Client: What are we starting from, and how does it sit?

The target, a bacterial VOC domain-containing protein: MSPRPTRIHCVTLPVDDLKRSLAFYRDGLGLPADNVPEDADHAPLVLPGGLYLVLTLRSDFTTFTKLAGRTDAPKGTVGCILSFFTADRSQVDALLQAASVAGGTVPGPAQERDWGYGGFVTDPDGHLWEILFNPHFATES

The starting design, a 73-residue minibinder: MKDKDKDKEDEEELRELEEVLAFLIRKLAKYREWYEKTTDPKQKEAYRVIMAIFVTQIAEALEKIARIRRKQQ

Computed backbone of the complex, before any changes:
Amino acid sequence: MSPRPTRIHCVTLPVDDLKRSLAFYRDGLGLPADNVPEDADHAPLVLPGGLYLVLTLRSDFTTFTKLAGRTDAPKGTVGCILSFFTADRSQVDALLQAASVAGGTVPGPAQERDWGYGGFVTDPDGHLWEILFNPHFATES
Amino acid sequence: MKDKDKDKEDEEELRELEEVLAFLIRKLAKYREWYEKTTDPKQKEAYRVIMAIFVTQIAEALEKIARIRRKQQ
């Protein structure tokens, strides 16, 4: 029996309000999230390719970082950019607008770049996303 | 720092780690219960991912406890 290859299984994002974040990620970004119990403190969102985005109440997240001997990043700072690739250019514009309506902050319109067409959105807790049409990945579902 | 003062610091750290461990075990038990009850394969896999996160944190807490206890010998 072969061992499974090493990969990133999940990304954990701290959030202040799980219901607010579910509304943003489901309604704004279209990520699947079904049957989250009312008293849940973690909500797993399924990304294409089997990666999980785990929305985690901040008090639980702080427990994890303290066990690792680290302090949470201050609110209002950005430690990483998460990229959501779209199937085409029109989906970039549509997702930026949908994310803005759902409570995100979109600093400006999408821009053409050498590697694709994209823009940025900040979620309600300050997490930074790039919405990008990347021609090399346009055929992924 | 004298040995007596170091022993007090270690005992406080152990107490805090044991409280964290109990918290993590309760969380794992809650998500395990939800995992056992659901019949949706996608939801089962999602709960397995969350349970793995708690198992990892429990292992970290146990290692820290073991390290302190080895120093006390």

Consultant: Two binder helices meet the target. The first lies along target loop residues P37 to D41 and reaches T63 and L67. The second covers target strand residues H42, P44 and Y52, then helical F64 and L67. All structures and binding effects here are model predictions, not experimental findings. Each trial is compared with the reference, the best design so far.

Client: The first trial makes Y31→F and E45→L. Binder Y31 hydrogen-bonds to target D41 and the backbone of D41 and H42; binder E45 grazes target Y52. Is the variant worse at binding?

Consultant: Yes, it is predicted to be worse, with no reliable placement. Phenylalanine lacks tyrosine's hydrogen-bonding hydroxyl, a plausible cause, though E45→L may contribute.

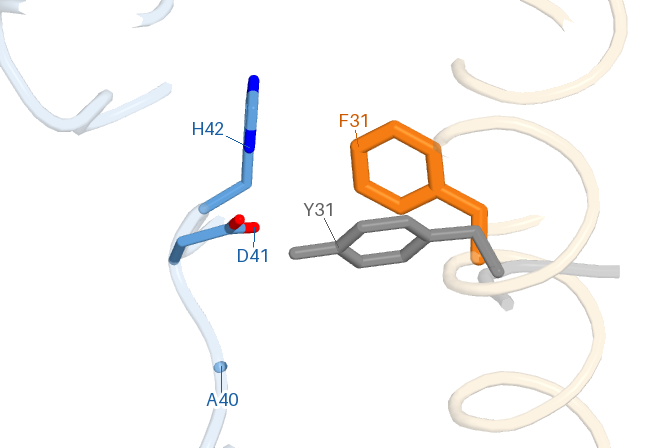
Y31→F beside target A40, D41 and H42, with the old side chain gray, the new one orange and target residues blue. Only one of the repeated predictions is pictured each time, with dashes for its possible hydrogen bonds; the text counts only contacts that most of the models share.

Client: Do L17→F and F54→W impair binding? Binder L17 brushes target L67, and binder F54 rests against target H42 and F64.

Consultant: Yes, predicted binding is impaired, and the arrangement becomes uncertain. Tryptophan may be too bulky there, but both side chains grow.

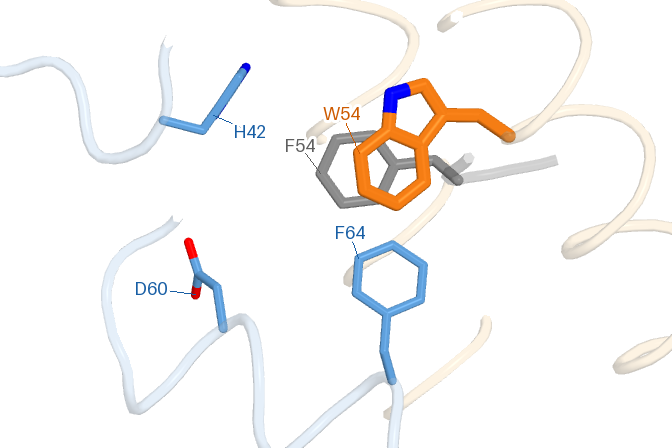
F54→W near target H42, D60 and F64.

Client: Would L24→N with Y31→F be worth keeping? Binder L24 skims target F64 and L67, while Y31 bonds to target D41 and H42.

Consultant: No, modelled binding declines, again without a trustworthy structure. The missing hydroxyl is a recurring suspect, and polar asparagine may suit its hydrophobic neighbours poorly.

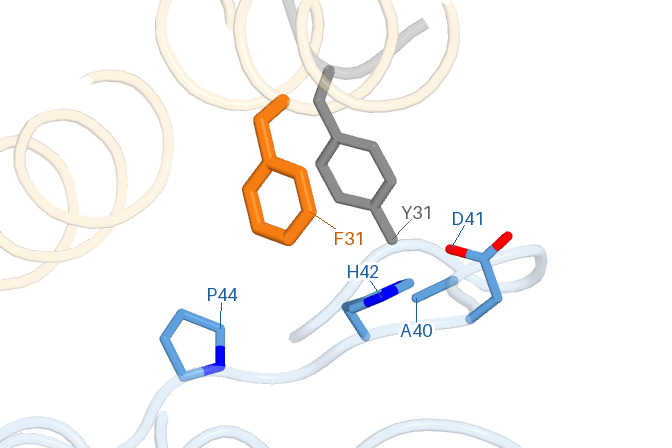
Y31→F near target A40, D41, H42 and P44.

Client: Next come F23→M and V49→L. Binder F23 leans on target T63, and V49 on target Y52. Is this variant worse?

Consultant: No, it is predicted to be far better and becomes the reference. Binder L49 reaches target C10 as well as Y52, while M23 hardly meets T63 and binder I53 leaves C10. The longer leucine may fill that hydrophobic patch better, though the changes share the credit.

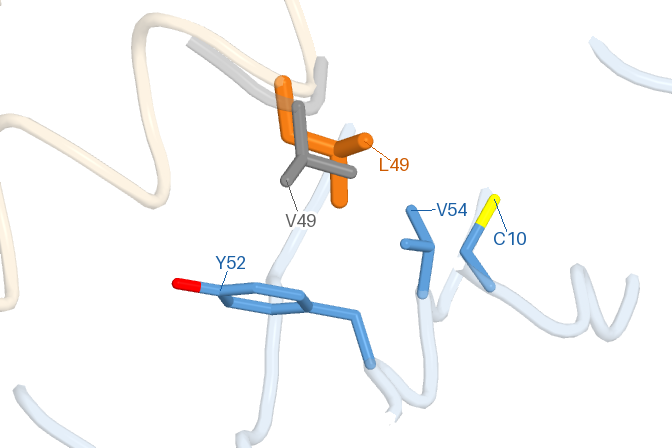
V49→L near target C10, Y52 and V54.

Client: Does E45→I with L49→V hurt binding? Binder E45 grazes target Y52, and L49 contacts target C10 and Y52.

Consultant: Yes, computed binding suffers. Binder I45 settles against Y52 and V49 retains both partners, so the contacts don't explain the loss.

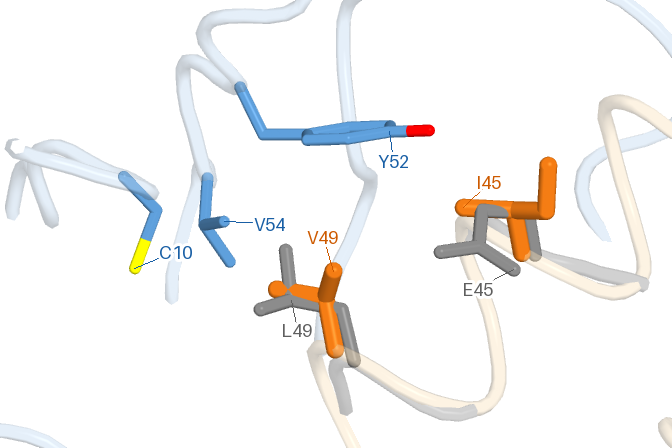
L49→V and E45→I near target C10, Y52 and V54.

Client: Would you keep W34→H and L49→F? Binder W34 covers target P37, D39 and A40; L49 sits on target C10 and Y52.

Consultant: No, binding is expected to decline. Binder H34 keeps P37 and hydrogen-bonds to D39 but loses A40, while F49 adds target H9. A smaller, polar ring may cover the loop less well, or phenylalanine may crowd the strands.

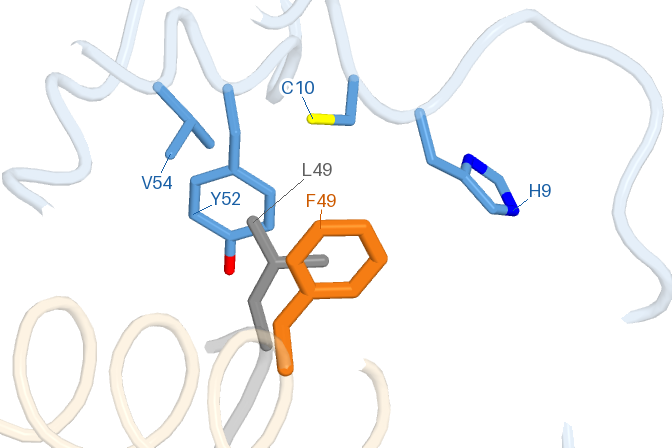
L49→F near target H9, C10, Y52 and V54.

Client: Is the variant with Y31→F and Q43→I worse? Binder Y31 has its bonds to target D41 and H42, and Q43 lightly touches target D34 and N35.

Consultant: Yes, worse in the prediction. Binder F31 lies against H42 without those hydrogen bonds, and I43 only brushes target D34 and V46. Packing alone seems a poor substitute for the hydroxyl.

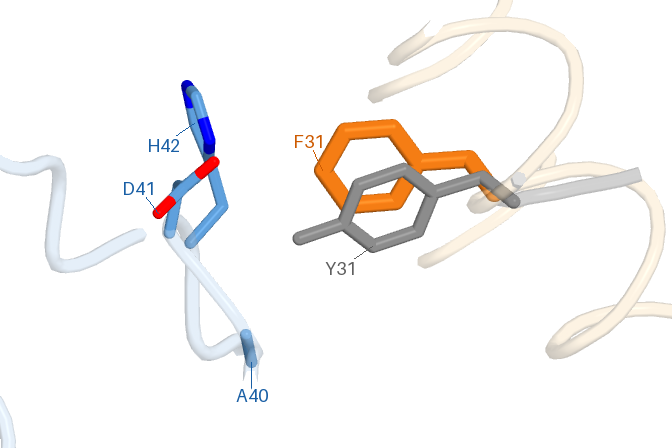
Y31→F beside target A40, D41 and H42.

Client: Do Q43→Y and I50→S impair binding? Binder Q43 skirts target D34 and N35; I50 presses on target H42 and P44.

Consultant: Yes, severely, according to the model, which finds no dependable fit. Serine probably strips hydrophobic contact from the middle of the interface, and tyrosine may be too large beside the loop.

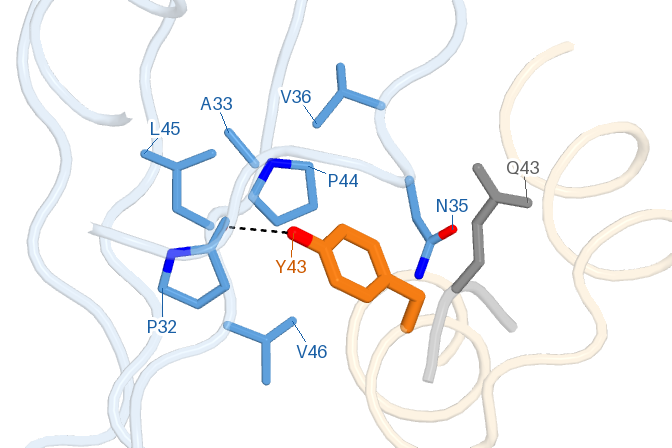
Q43→Y near target P32, A33, N35, V36, P44, L45 and V46.

Client: Would Y31→S and Y47→E be worth adopting? Binder Y31 bonds to target D41 and H42, and Y47 just reaches target P37.

Consultant: No, predicted binding falls sharply. Binder S31 bonds only to H42, and E47 meets target P44. The binder shifts, pulling its W34 off target D39 and A40. Serine's hydroxyl may sit on too short a side chain to replace tyrosine's.

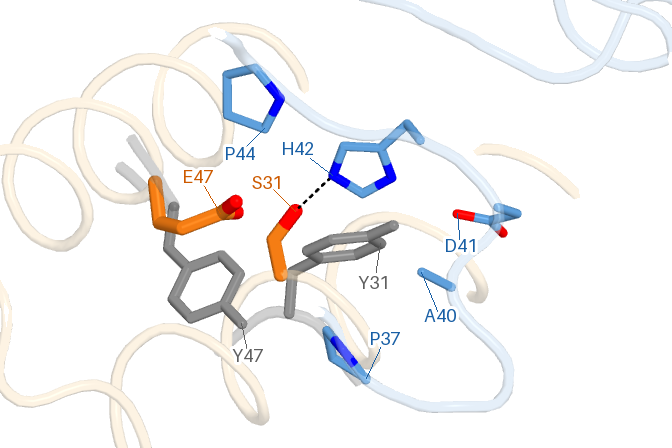
Y31→S and Y47→E near target P37, A40, D41, H42 and P44.

Client: Now I50→V and K64→N. Binder I50 contacts target H42 and P44; binder K64 lies along target L67 and hydrogen-bonds to its backbone. Is the result worse?

Consultant: No, it is computed to be better and is the new reference. Binder V50 keeps both partners, and N64 keeps the hydrogen bond. Binder Y47 now meets target P37 and A61 meets L67, although L49 leaves target C10. Shorter side chains may let the helix seat more comfortably.

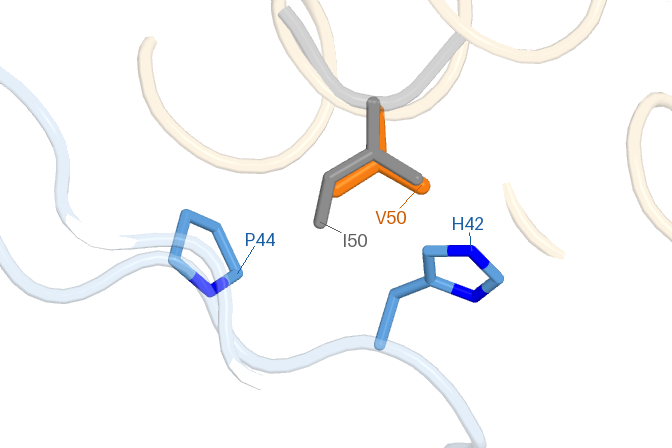
I50→V beside target H42 and P44.

Client: Do Y31→L and L49→F weaken binding? Binder Y31 still bonds to target D41 and H42, and L49 rests on target Y52.

Consultant: Yes, the predicted loss is large. Binder L31 scarcely touches H42, and binder K30 loses its links to target D39 and D41. F49 gains target H9 and C10, but that apparently cannot offset the broken polar network.

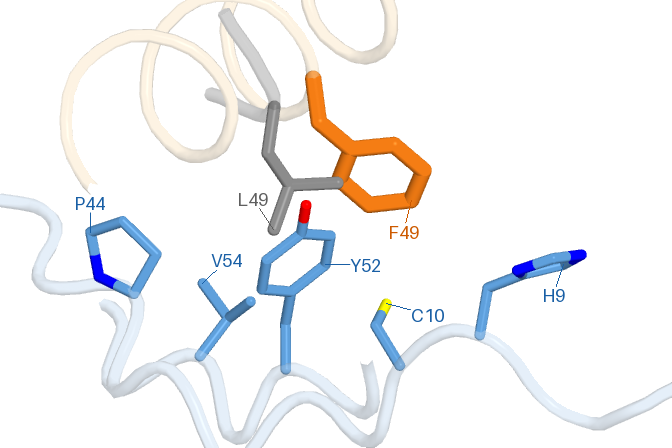
L49→F near target H9, C10, P44, Y52 and V54.

Client: Are Y31→A and Q57→A worth keeping? They replace that same bonding tyrosine and a glutamine lying against target F64.

Consultant: No, modelled binding declines. Binder A57 still meets F64, but A31 has no lasting contact, and binder K30 loses its salt bridge to target D41. Tyrosine may help organise the neighbouring interactions.

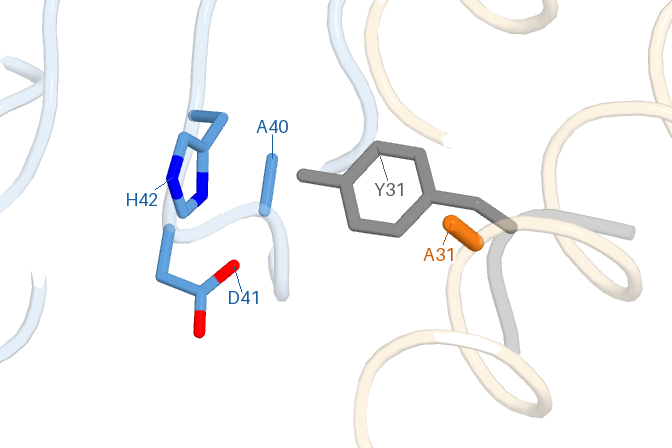
Y31→A beside target A40, D41 and H42.

Client: Is a variant with W34→F and A46→G worse? Binder W34 spans target P37, D39 and A40, and A46 touches target P44.

Consultant: No, it is predicted to be better, so both changes carry forward. Binder F34 covers the same residues, while G46 only grazes P44 and target Y52. Binder K42 gains a backbone hydrogen bond to Y52, and Y47 moves onto P44. Removing the methyl may allow a closer approach, though the smaller ring could also help.

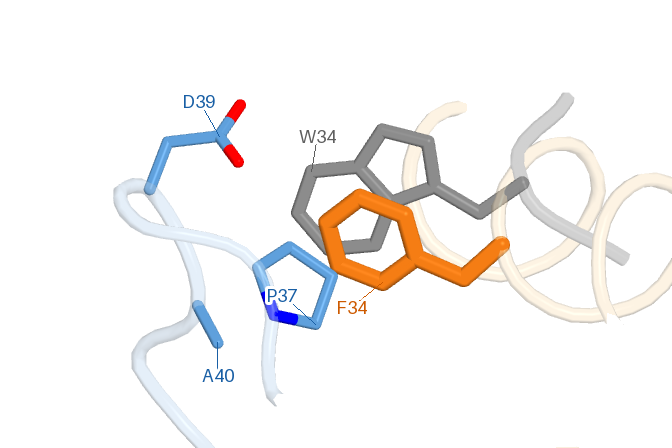
W34→F against target P37, D39 and A40.

Client: Do Q57→A and E60→L impair binding? Binder Q57 contacts target F64, and binder E60 brushes target L67.

Consultant: No, predicted binding is about the same, and the reference stays. Binder A57 keeps F64 and L60 packs against L67, while F34 loses target D39. This end seems tolerant, unless opposing effects cancel.

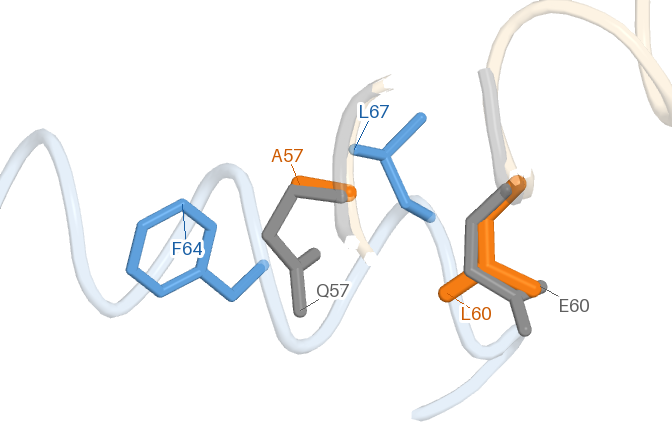
Q57→A and E60→L near target F64 and L67.

Client: Would G46→W and I53→W be worth adopting? Binder G46 skims target P44 and Y52, and I53 sits against target F64.

Consultant: No, computed binding drops steeply, and no convincing complex emerges. Either tryptophan could wedge the helix away from the target.

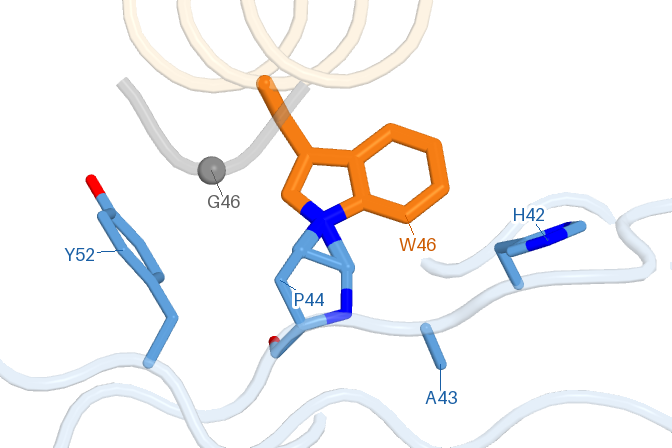
G46→W near target H42, A43, P44 and Y52.

Client: Is the variant with L17→H and L24→K worse? Both binder leucines brush target L67, and L24 also grazes target F64.

Consultant: Yes, it is expected to bind less well. Binder H17 has no stable contact, while K24 forms a salt bridge with target D60 and meets T63. However, binder F54 leaves target F64, and binder N64 loses its bond to L67. The new charge may disturb this hydrophobic patch.

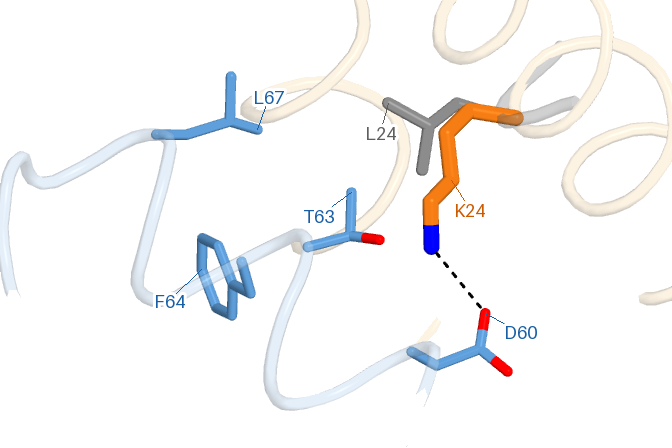
L24→K near target D60, T63, F64 and L67.

Client: Which design is best overall?

Consultant: The one carrying F23→M, V49→L, I50→V, K64→N, W34→F and A46→G. It is predicted to bind far better than the start, with a confidently modelled interface.

Its sequence: MKDKDKDKEDEEELRELEEVLAMLIRKLAKYREFYEKTTDPKQKEGYRLVMAIFVTQIAEALENIARIRRKQQ

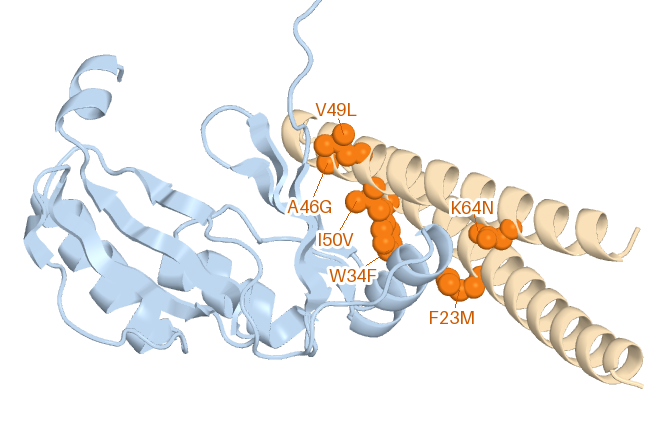
The final complex, with the target pale blue, the binder pale orange and side chains that differ from the start as orange spheres.

Client: So what does this target want from a binder?

Consultant: The predictions favor a polar anchor beside closely fitted hydrophobic side chains. Binder Y31 bonds to target D41 and H42, and every variant replacing it fares worse. Around it, binder K27 and K30 pair with target D41, K27 also with D60, and F34 covers the target loop at P37.

On the second helix, they favor binder L49 against target Y52, V50 against H42 and P44, and I53 and F54 against target F64, with very little bulk at binder position 46. Binder N64 bonds to the backbone of target L67, while binder positions 57 and 60 seem more forgiving.

They disfavor variants with tryptophan at binder positions 46, 53 or 54, phenylalanine at 49, or polar replacements at 24 and 50. Because the changes come in pairs, each single-position preference remains an inference.